The target is a bacterial DUF433 domain-containing protein, or possibly one domain of it.

Target sequence: MKVLHKTKHPYIVKVEGVCGGKPVVSGTRIPVWIIAGWLKQGYAPEQIKNEIYPTLSLAEIYHALSFYYENQEEIEQDIRYNNPSEEELARRARRWKKLSSLRSIDHEKGLP

The binder is an antibody Fv, starting from these sequences: VH: QITLKESGPTLVKPTQTLTLTCTFSGFESFWLLMFISWIRQPPGKALEWLASIDHNDGKYYNPSLKSRLTVTKDTSKNQVVLTMTNMDPVDTATYYCARFDNSKFDYWGQGTLVTVSS VL: DIQMTQSPSSLSTSVGDRVTITCRASQDIENYLAWYQQKPGKAPKLLIYDADKLESGVASRFSGSGSGTDFTFTISSLQPEDVATYFCQQADTLPFTFGQGTKLEIK

Computed backbone of the complex, before any changes:
Amino acid sequence: MKVLHKTKHPYIVKVEGVCGGKPVVSGTRIPVWIIAGWLKQGYAPEQIKNEIYPTLSLAEIYHALSFYYENQEEIEQDIRYNNPSEEELARRARRWKKLSSLRSIDHEKGLP
Amino acid sequence: QITLKESGPTLVKPTQTLTLTCTFSGFESFWLLMFISWIRQPPGKALEWLASIDHNDGKYYNPSLKSRLTVTKDTSKNQVVLTMTNMDPVDTATYYCARFDNSKFDYWGQGTLVTVSS
Amino acid sequence: DIQMTQSPSSLSTSVGDRVTITCRASQDIENYLAWYQQKPGKAPKLLIYDADKLESGVASRFSGSGSGTDFTFTISSLQPEDVATYFCQQADTLPFTFGQGTKLEIK
Repeated sequence: MKVLHKTKHPYIVKVEGVCGGKPVVSGTRIPVWIIAGWLKQGYAPEQIKNEIYPTLSLAEIYHALSFYYENQEEIEQDIRYNNPSEEELARRARRWKKLSSLRSIDHEKGLP
Repeated sequence: QITLKESGPTLVKPTQTLTLTCTFSGFESFWLLMFISWIRQPPGKALEWLASIDHNDGKYYNPSLKSRLTVTKDTSKNQVVLTMTNMDPVDTATYYCARFDNSKFDYWGQGTLVTVSS
Repeated sequence: DIQMTQSPSSLSTSVGDRVTITCRASQDIENYLAWYQQKPGKAPKLLIYDADKLESGVASRFSGSGSGTDFTFTISSLQPEDVATYFCQQADTLPFTFGQGTKLEIK
């Protein structure tokens, strides 16, 4: 049975066994620290939604960023622990833009 | 600890559809450029990348095989499923599930040999 | 598609010798090149990524170099457990493509 810890932010929770118990967007395995990491790389919240995590709502992204600004020391520690330097994040973002542009458009193969 | 394991049939008849399941654990799949991928190797031949699926269910297929391949992910079960239609004896190979991380395939399943014969 | 051409296709040498295998890409792939070791009946094992970076837990006798189109993989002092097939892989663009491999034997 997973233990869920609510936060002041309605969309941000901590769930035992999900991302090591770090703050995540509720119902997902997307941690606040990675959303904050993309903001620090110059991605606006709308770009984070449209280019990186299209399954998140803007409300969820803004709540994650609000959590980040309220808990900067904790989230900055999570960013450092996961070993993404600013340069490494920038490299990964550039490669993501290149490779994700080759994403397949789904075929109609017996779609319901 | 990171693991990937392939499961599915080892013998398929020509024209049949192959369905393989990769069960993975020990890592989170939210990271950009972290793909769960299918790669095959015919006996004595080079590895061939087939398909990948990203953190948002974005799908990537080898253009030479795209019309025959479908990859899907069930995040609740930590499973990625490959379907390959119209199998032929030339498709006989060991099929691997592997994790791609940024620039490398760093973790591989043990592979499963799929033989296509009448 | 980016073609990866390895040389030589096979190699037989002695324990303690320096082994050099080359890989050429049909177009510029910057440094997005990985080297793998594969023993019979086993999955590939990553040794080198980004052309020259050693994967964690891999012996220091393995190294890589190069950029652009020409890459080199080196075993500084061959050990008996290094008998395997070695191949390169480009990670610059899709489809990801692999070299045909170099079979390494000890005489």

The site combines helices and loops. One helical stretch presents the basic residues Arg91, Arg92 and Arg95 alongside the hydrophobic Trp96 and Leu99. Trp33, Ile34, Trp38, Ile52 and Tyr53 add more nonpolar surface, and the loops offer backbone groups for hydrogen bonding.

Binder residues carry the label VH or VL, and unlabelled residues belong to the target. Numbering runs sequentially along each chain. Every structure and every statement about binding here comes from computation, with no experiment behind it.

The first design combines VH L33M with VL L94F, and it is superior to the start by the score. In CDR-H1, VH Met33 lies against Arg92, Arg95, Trp96 and Leu99, just as the leucine does. In CDR-L3, the larger VL Phe94 keeps the contact with Leu102 and also reaches Leu99, as VH Phe35 and VL Phe96 now do. Fuller burial of Leu99 may outweigh the loss of hydrogen bonds to Arg95 and Lys98 elsewhere, though this comparison cannot divide the credit. Both mutations are carried forward.

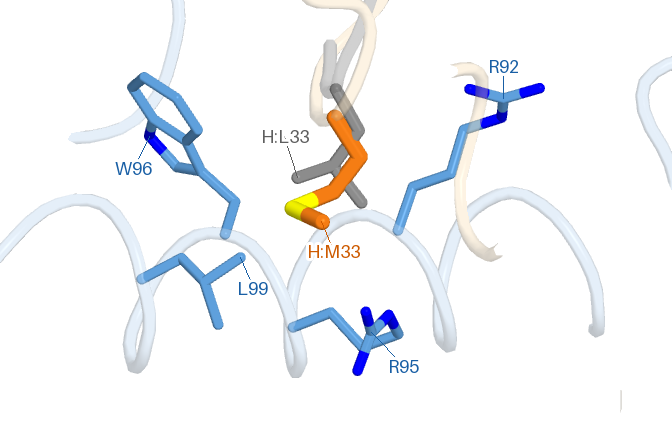
VH L33M among Arg92, Arg95, Trp96 and Leu99, with the old side chain in gray, the new one in orange and target residues in blue. The close-ups each come from a single predicted structure, whose polar contacts are dashed; some don't hold up in repeat predictions, and the text doesn't count them.

Adding VH N102D and VH S103W in CDR-H3 gives a predicted gain. VH Asp102 trades the asparagine's packing against Arg92 for salt bridges to Arg91 and Arg95. Where the serine only grazes the target, VH Trp103 rests on Arg95, Lys98 and Leu99. Both changes make chemical sense, since a basic side chain offers a charged tip to an acid and a long nonpolar stem to a ring. The whole pose also shifts, so the cause is uncertain. This becomes the best design so far.

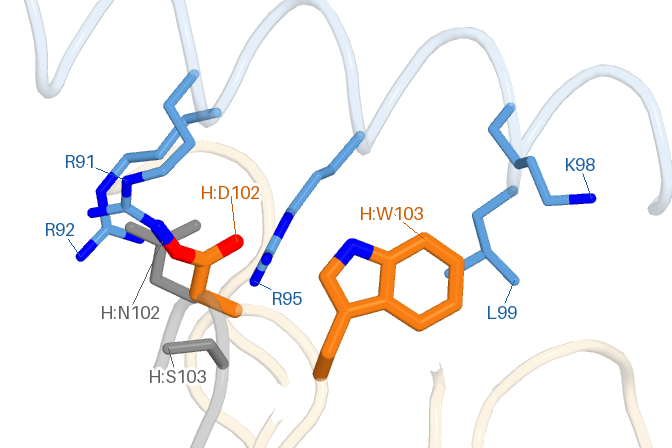
VH N102D and VH S103W beside Arg91, Arg92, Arg95, Lys98 and Leu99.

With VH S29L, VH F30I and VH D102N, the next design is expected to be a stronger binder. VH position 29 makes no lasting contact as either residue. VH Ile30 gives up the phenylalanine's contact with Cys19 but keeps Pro31, Trp33, Ile34 and the backbone hydrogen bond to Tyr53. The restored VH Asn102 hydrogen-bonds to Glu88 in place of the aspartate's salt bridges, which suggests that those bridges are dispensable. All three mutations are kept.

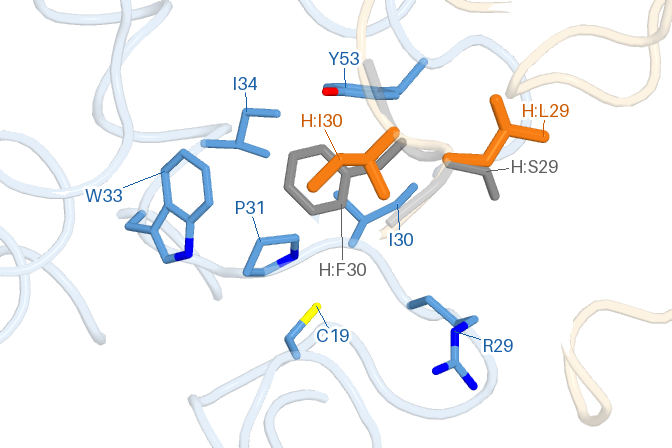
VH F30I and VH S29L, shown with target residues including Cys19, Pro31, Trp33, Ile34 and Tyr53.

In CDR-H2, VH H55Q brings a large predicted loss. Like histidine, glutamine hydrogen-bonds to the backbone of Ile52 and touches Tyr53 and Trp96, so the local contacts do not explain the result. A flat, rigid ring may fit these aromatic neighbours better than a flexible amide does. Nearby, VH Leu32 also stops packing against Arg92 and Ala93. The histidine stays.

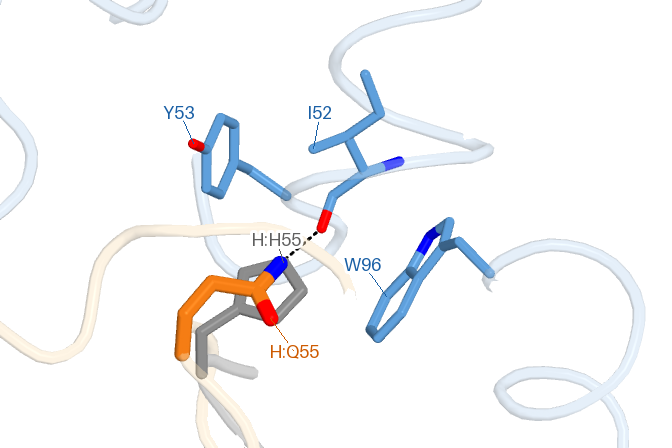
VH H55Q next to Ile52, Tyr53 and Trp96.

At the same position, VH H55I is inferior by the score to the best design so far. Isoleucine still touches Tyr53, but it misses Trp96 and has no polar side-chain group to bond with Ile52. Its penalty is nevertheless smaller than glutamine's, a reminder that keeping more contacts need not mean a better fit. It is not retained.

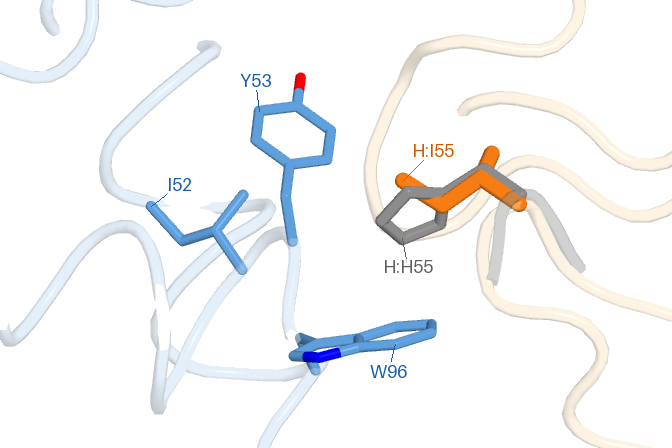
VH H55I with Ile52, Tyr53 and Trp96.

VH M33L restores the starting residue, and the design is expected to be a much weaker binder. In this setting leucine meets Arg92, Arg95 and Leu99 but no longer reaches Trp96, and a salt bridge from VH Lys66 to Glu108 disappears. This single mutation isolates the value of methionine, whose unbranched, flexible chain probably follows the helix surface more closely. Methionine remains.

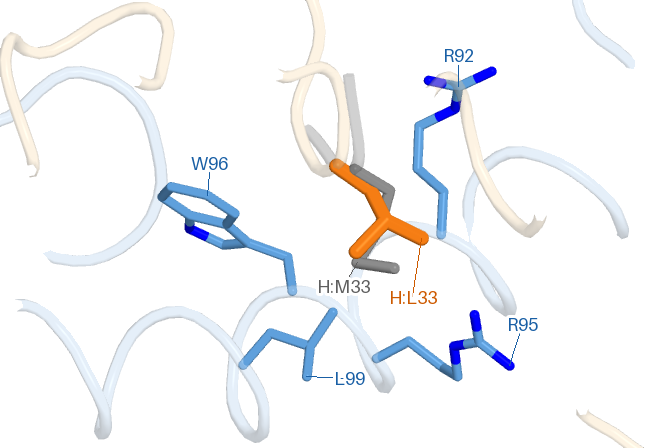
VH M33L against Arg92, Arg95, Trp96 and Leu99.

The neighbouring mutation VH L32F is far inferior by the score. VH Leu32 sits among Trp38, Ile52, Arg92, Ala93 and Trp96, and its backbone hydrogen-bonds to Arg92. Phenylalanine loses that bond along with Ile52 and Ala93. Both residues are hydrophobic, so shape is the likely problem: the ring seems too broad for the pocket. Leucine is kept.

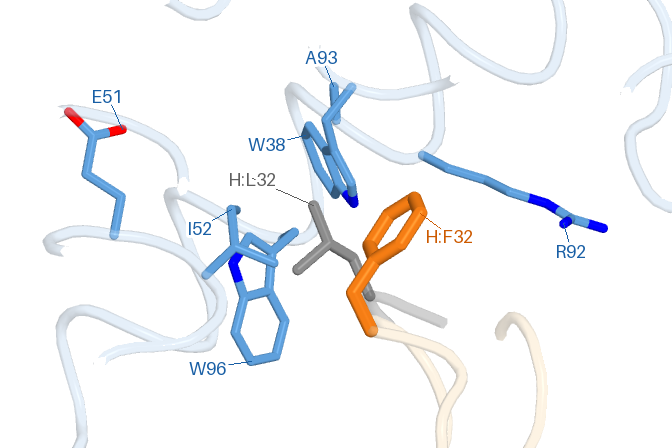
VH L32F amid Trp38, Glu51, Ile52, Arg92, Ala93 and Trp96.

In CDR-H3, VH D101G leaves predicted binding about the same. Glycine removes the salt bridge to Arg92, and the backbone bond from VH Leu32 to that arginine goes too. However, VH Asn102 now hydrogen-bonds to Arg92, which may compensate. Salt bridges often contribute less than they appear to, because both charges must shed water to pair. The best design so far keeps its aspartate.

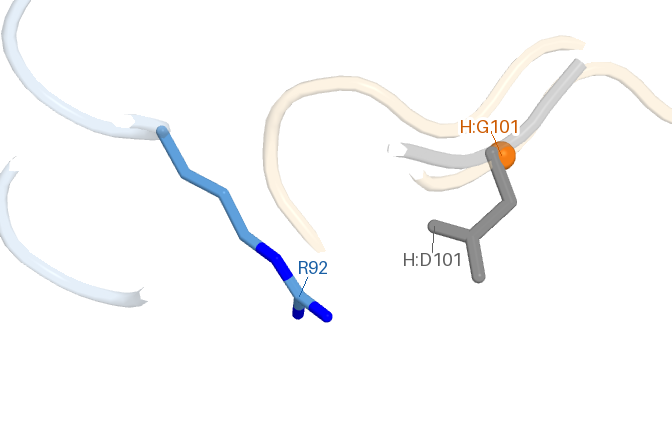
VH D101G beside Arg92.

Pairing VH M33W with VH K59N produces a large predicted loss. VH Trp33 picks up Trp38 and Leu89 but leaves Arg95 and Leu99, while VH Leu32 loses its hold on Arg92 and Ala93. The bulky indole may be crowding its neighbour. In CDR-H2, VH Asn59 only brushes Lys109 and Gly110, and the main-chain hydrogen bond to Ser104 is gone. Either mutation could be responsible, and neither is kept.

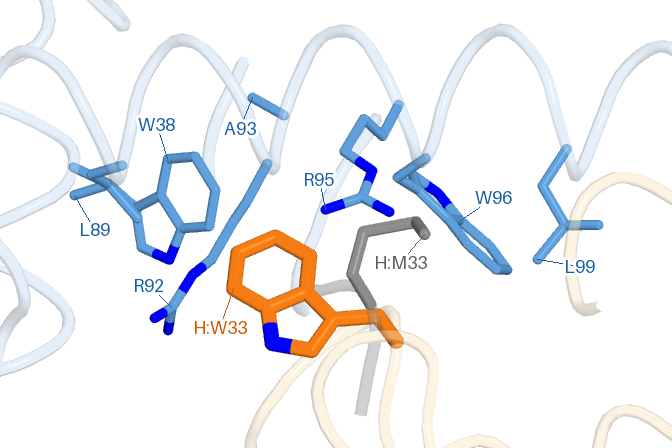
VH M33W with Trp38, Leu89, Arg92, Ala93, Arg95, Trp96 and Leu99.

A design carrying VH N56P and VL Y32F is expected to bind much more weakly. VH Asn56 hydrogen-bonds to the Ile52 backbone and lies against Pro54. Proline touches Ile52 and Trp96 instead, but it cannot donate a hydrogen bond and it constrains the loop. In CDR-L1, VL Phe32 retains Arg95 and adds Arg91. The proline is therefore the likelier cause, although the pair cannot prove it. Both are dropped.

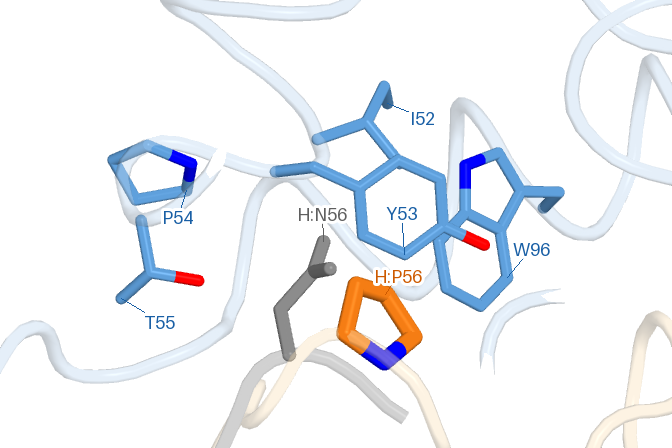
VH N56P near Ile52, Tyr53, Pro54, Thr55 and Trp96.

VH L32E together with VL F94V is far inferior by the score. The prediction settles on no reliable arrangement of the complex, so only the earlier contacts can guide us. Glutamate would put a charge into the largely nonpolar pocket that holds VH Leu32, and valine would offer less surface than VL Phe94 to Leu99 and Leu102. The design is set aside.

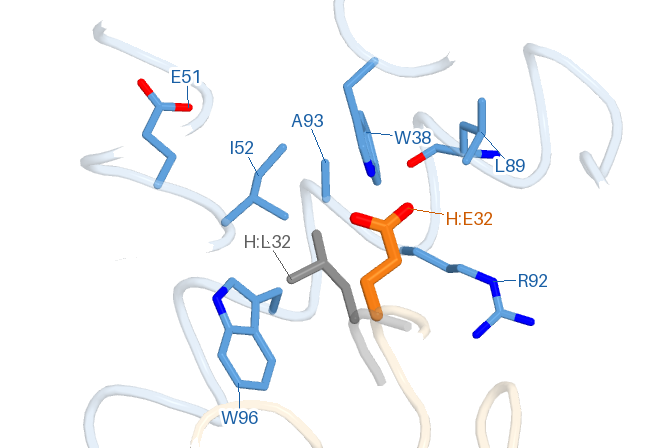
VH L32E laid onto the earlier design's pose, with Trp38, Ile52, Arg92, Ala93 and Trp96 among the residues drawn.

In CDR-L3, VL T93K is a predicted loss. Threonine only skims Lys98, Leu99 and Leu102, and lysine finds no stable partner. On the other chain, VH Lys59 loses its bond to Ser104, and VH Tyr60 comes away from Ser100 and Leu102. Extra positive charge near a basic helix may disturb the fit, but the contacts do not establish this. Threonine stays.

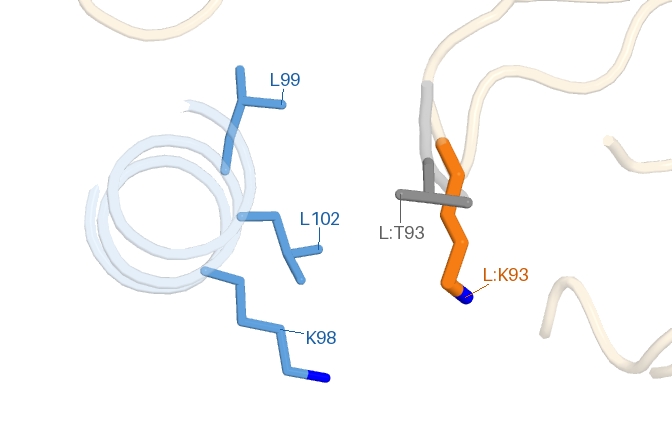
VL T93K near Lys98, Leu99 and Leu102.

Combining VH I30E, VL D92E and VL T93Y gives a design expected to be a much weaker binder. Its position on the target cannot be modelled with confidence. Glutamate seems a poor substitute for VH Ile30 against the nonpolar Pro31, Trp33 and Ile34. Lengthening VL Asp92 could also upset its salt bridges to Arg95 and Lys98, and the tyrosine adds bulk next door. These effects cannot be separated, and none of the mutations goes forward.

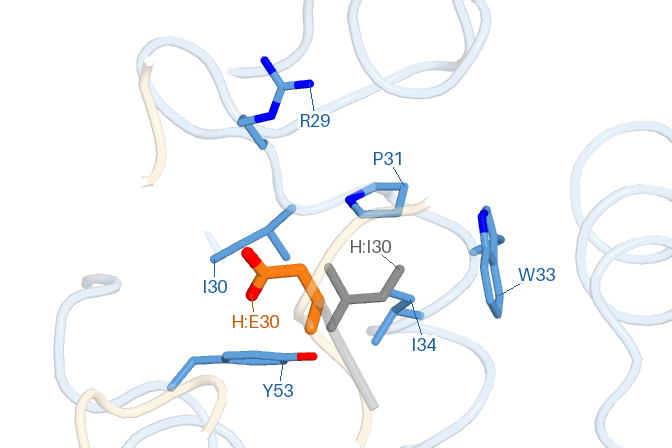
VH I30E with the target's Arg29, Ile30, Pro31, Trp33, Ile34 and Tyr53.

VH W31T with VH Y60W results in a large predicted loss. VH Trp31 spreads over Trp33, Ile34, Asn83, Pro84 and Leu89, whereas threonine makes only glancing contact. VH Trp60 keeps Leu102 and Arg103, exchanges Ser100 for Trp96, and hydrogen-bonds to the backbone of Leu99. Meanwhile, VH Leu32 loses Ala93 and VH Phe35 loses Leu99, so disturbed packing at the centre may contribute. Neither mutation can be blamed alone, and both are discarded.

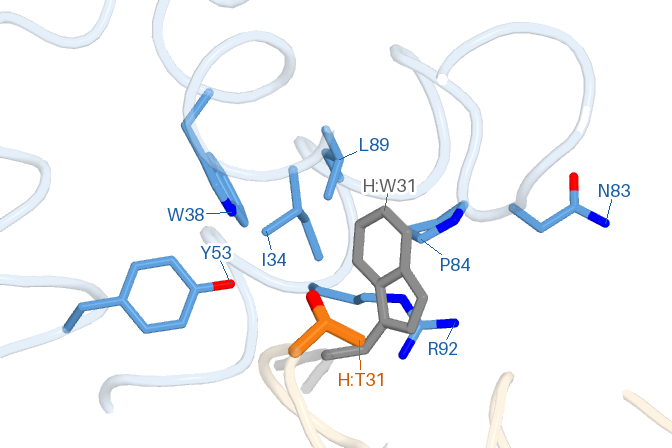
VH W31T with Ile34, Trp38, Tyr53, Asn83, Pro84, Leu89 and Arg92.

The design with VH H55P and VH W103D is far inferior by the score. Proline gives up the histidine's contacts with Ile52, Tyr53 and Trp96. VH Trp103, which in the best design so far lies along Arg91, Arg92 and Arg95, becomes an aspartate that forms salt bridges to Arg91 and Arg95. The other substitutions at VH position 55 suggest that losing histidine is costly, and the new charge pairs do not rescue the design. Both mutations are left behind.

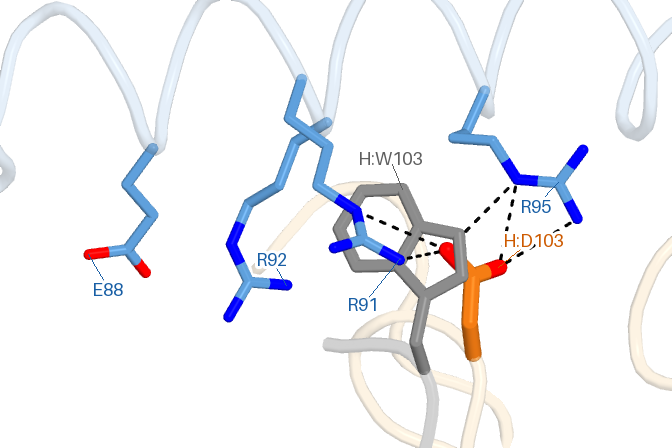
VH W103D beside Glu88, Arg91, Arg92 and Arg95.

In CDR-H1, VH W31Q yields a predicted gain. Glutamine surrenders the tryptophan's contacts with Trp33, Ile34, Asn83, Pro84 and Leu89 and settles against Arg92, while VH Ile30 loses Trp33. The contacts alone do not explain the improvement. Perhaps a slender polar side chain fits beside the arginine with less strain. The mutation is kept.

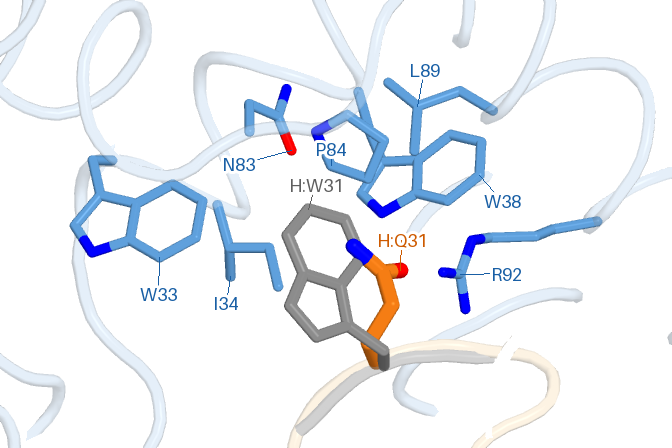
VH W31Q with Trp33, Ile34, Trp38, Asn83, Pro84, Leu89 and Arg92.

This last design is the best of the series. It is far superior to the start by the score, and its interface is predicted with confidence. It carries VH S29L, F30I, W31Q, L33M and S103W, together with VL L94F.

Final sequences: VH: QITLKESGPTLVKPTQTLTLTCTFSGFELIQLMMFISWIRQPPGKALEWLASIDHNDGKYYNPSLKSRLTVTKDTSKNQVVLTMTNMDPVDTATYYCARFDNWKFDYWGQGTLVTVSS VL: DIQMTQSPSSLSTSVGDRVTITCRASQDIENYLAWYQQKPGKAPKLLIYDADKLESGVASRFSGSGSGTDFTFTISSLQPEDVATYFCQQADTFPFTFGQGTKLEIK

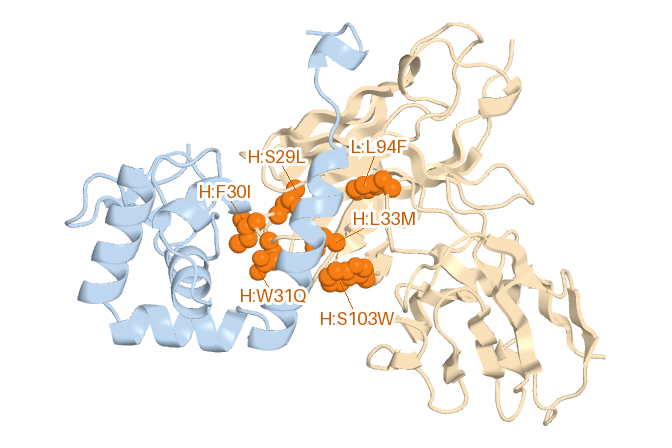
The whole final complex, with the target in pale blue, the binder in pale orange and the side chains that differ from the start as orange spheres.

What the predictions favor against this target is, first, a close fit around Trp96. Single mutations support leucine at VH 32 for the pocket by Trp38 and Ile52, flexible methionine at VH 33 along the helix, and histidine at VH 55 against Tyr53. Evidence from combined mutations is less direct. It points to a nonpolar residue at VH 30, a hydrogen-bond donor at VH 56, and aromatic rings at VH 103 against the arginines and at VL 94 over Leu99 and Leu102. At VH 31, glutamine is preferred to tryptophan.

Around this core, VH Glu28 pairs with Arg29, VL Asp50 with Arg91, and VL Glu30 and VL Asp92 with Arg95, although acids at VH 101 and VH 102 appear optional. The predictions argue against larger rings at VH 32 or VH 33, charges at VH 30 or VH 32, proline at VH 55 or VH 56, and lysine at VL 93, with the caution that several of these appear only alongside other mutations. Overall, they favor side chains that match the shape of the site over simply adding bulk or salt bridges.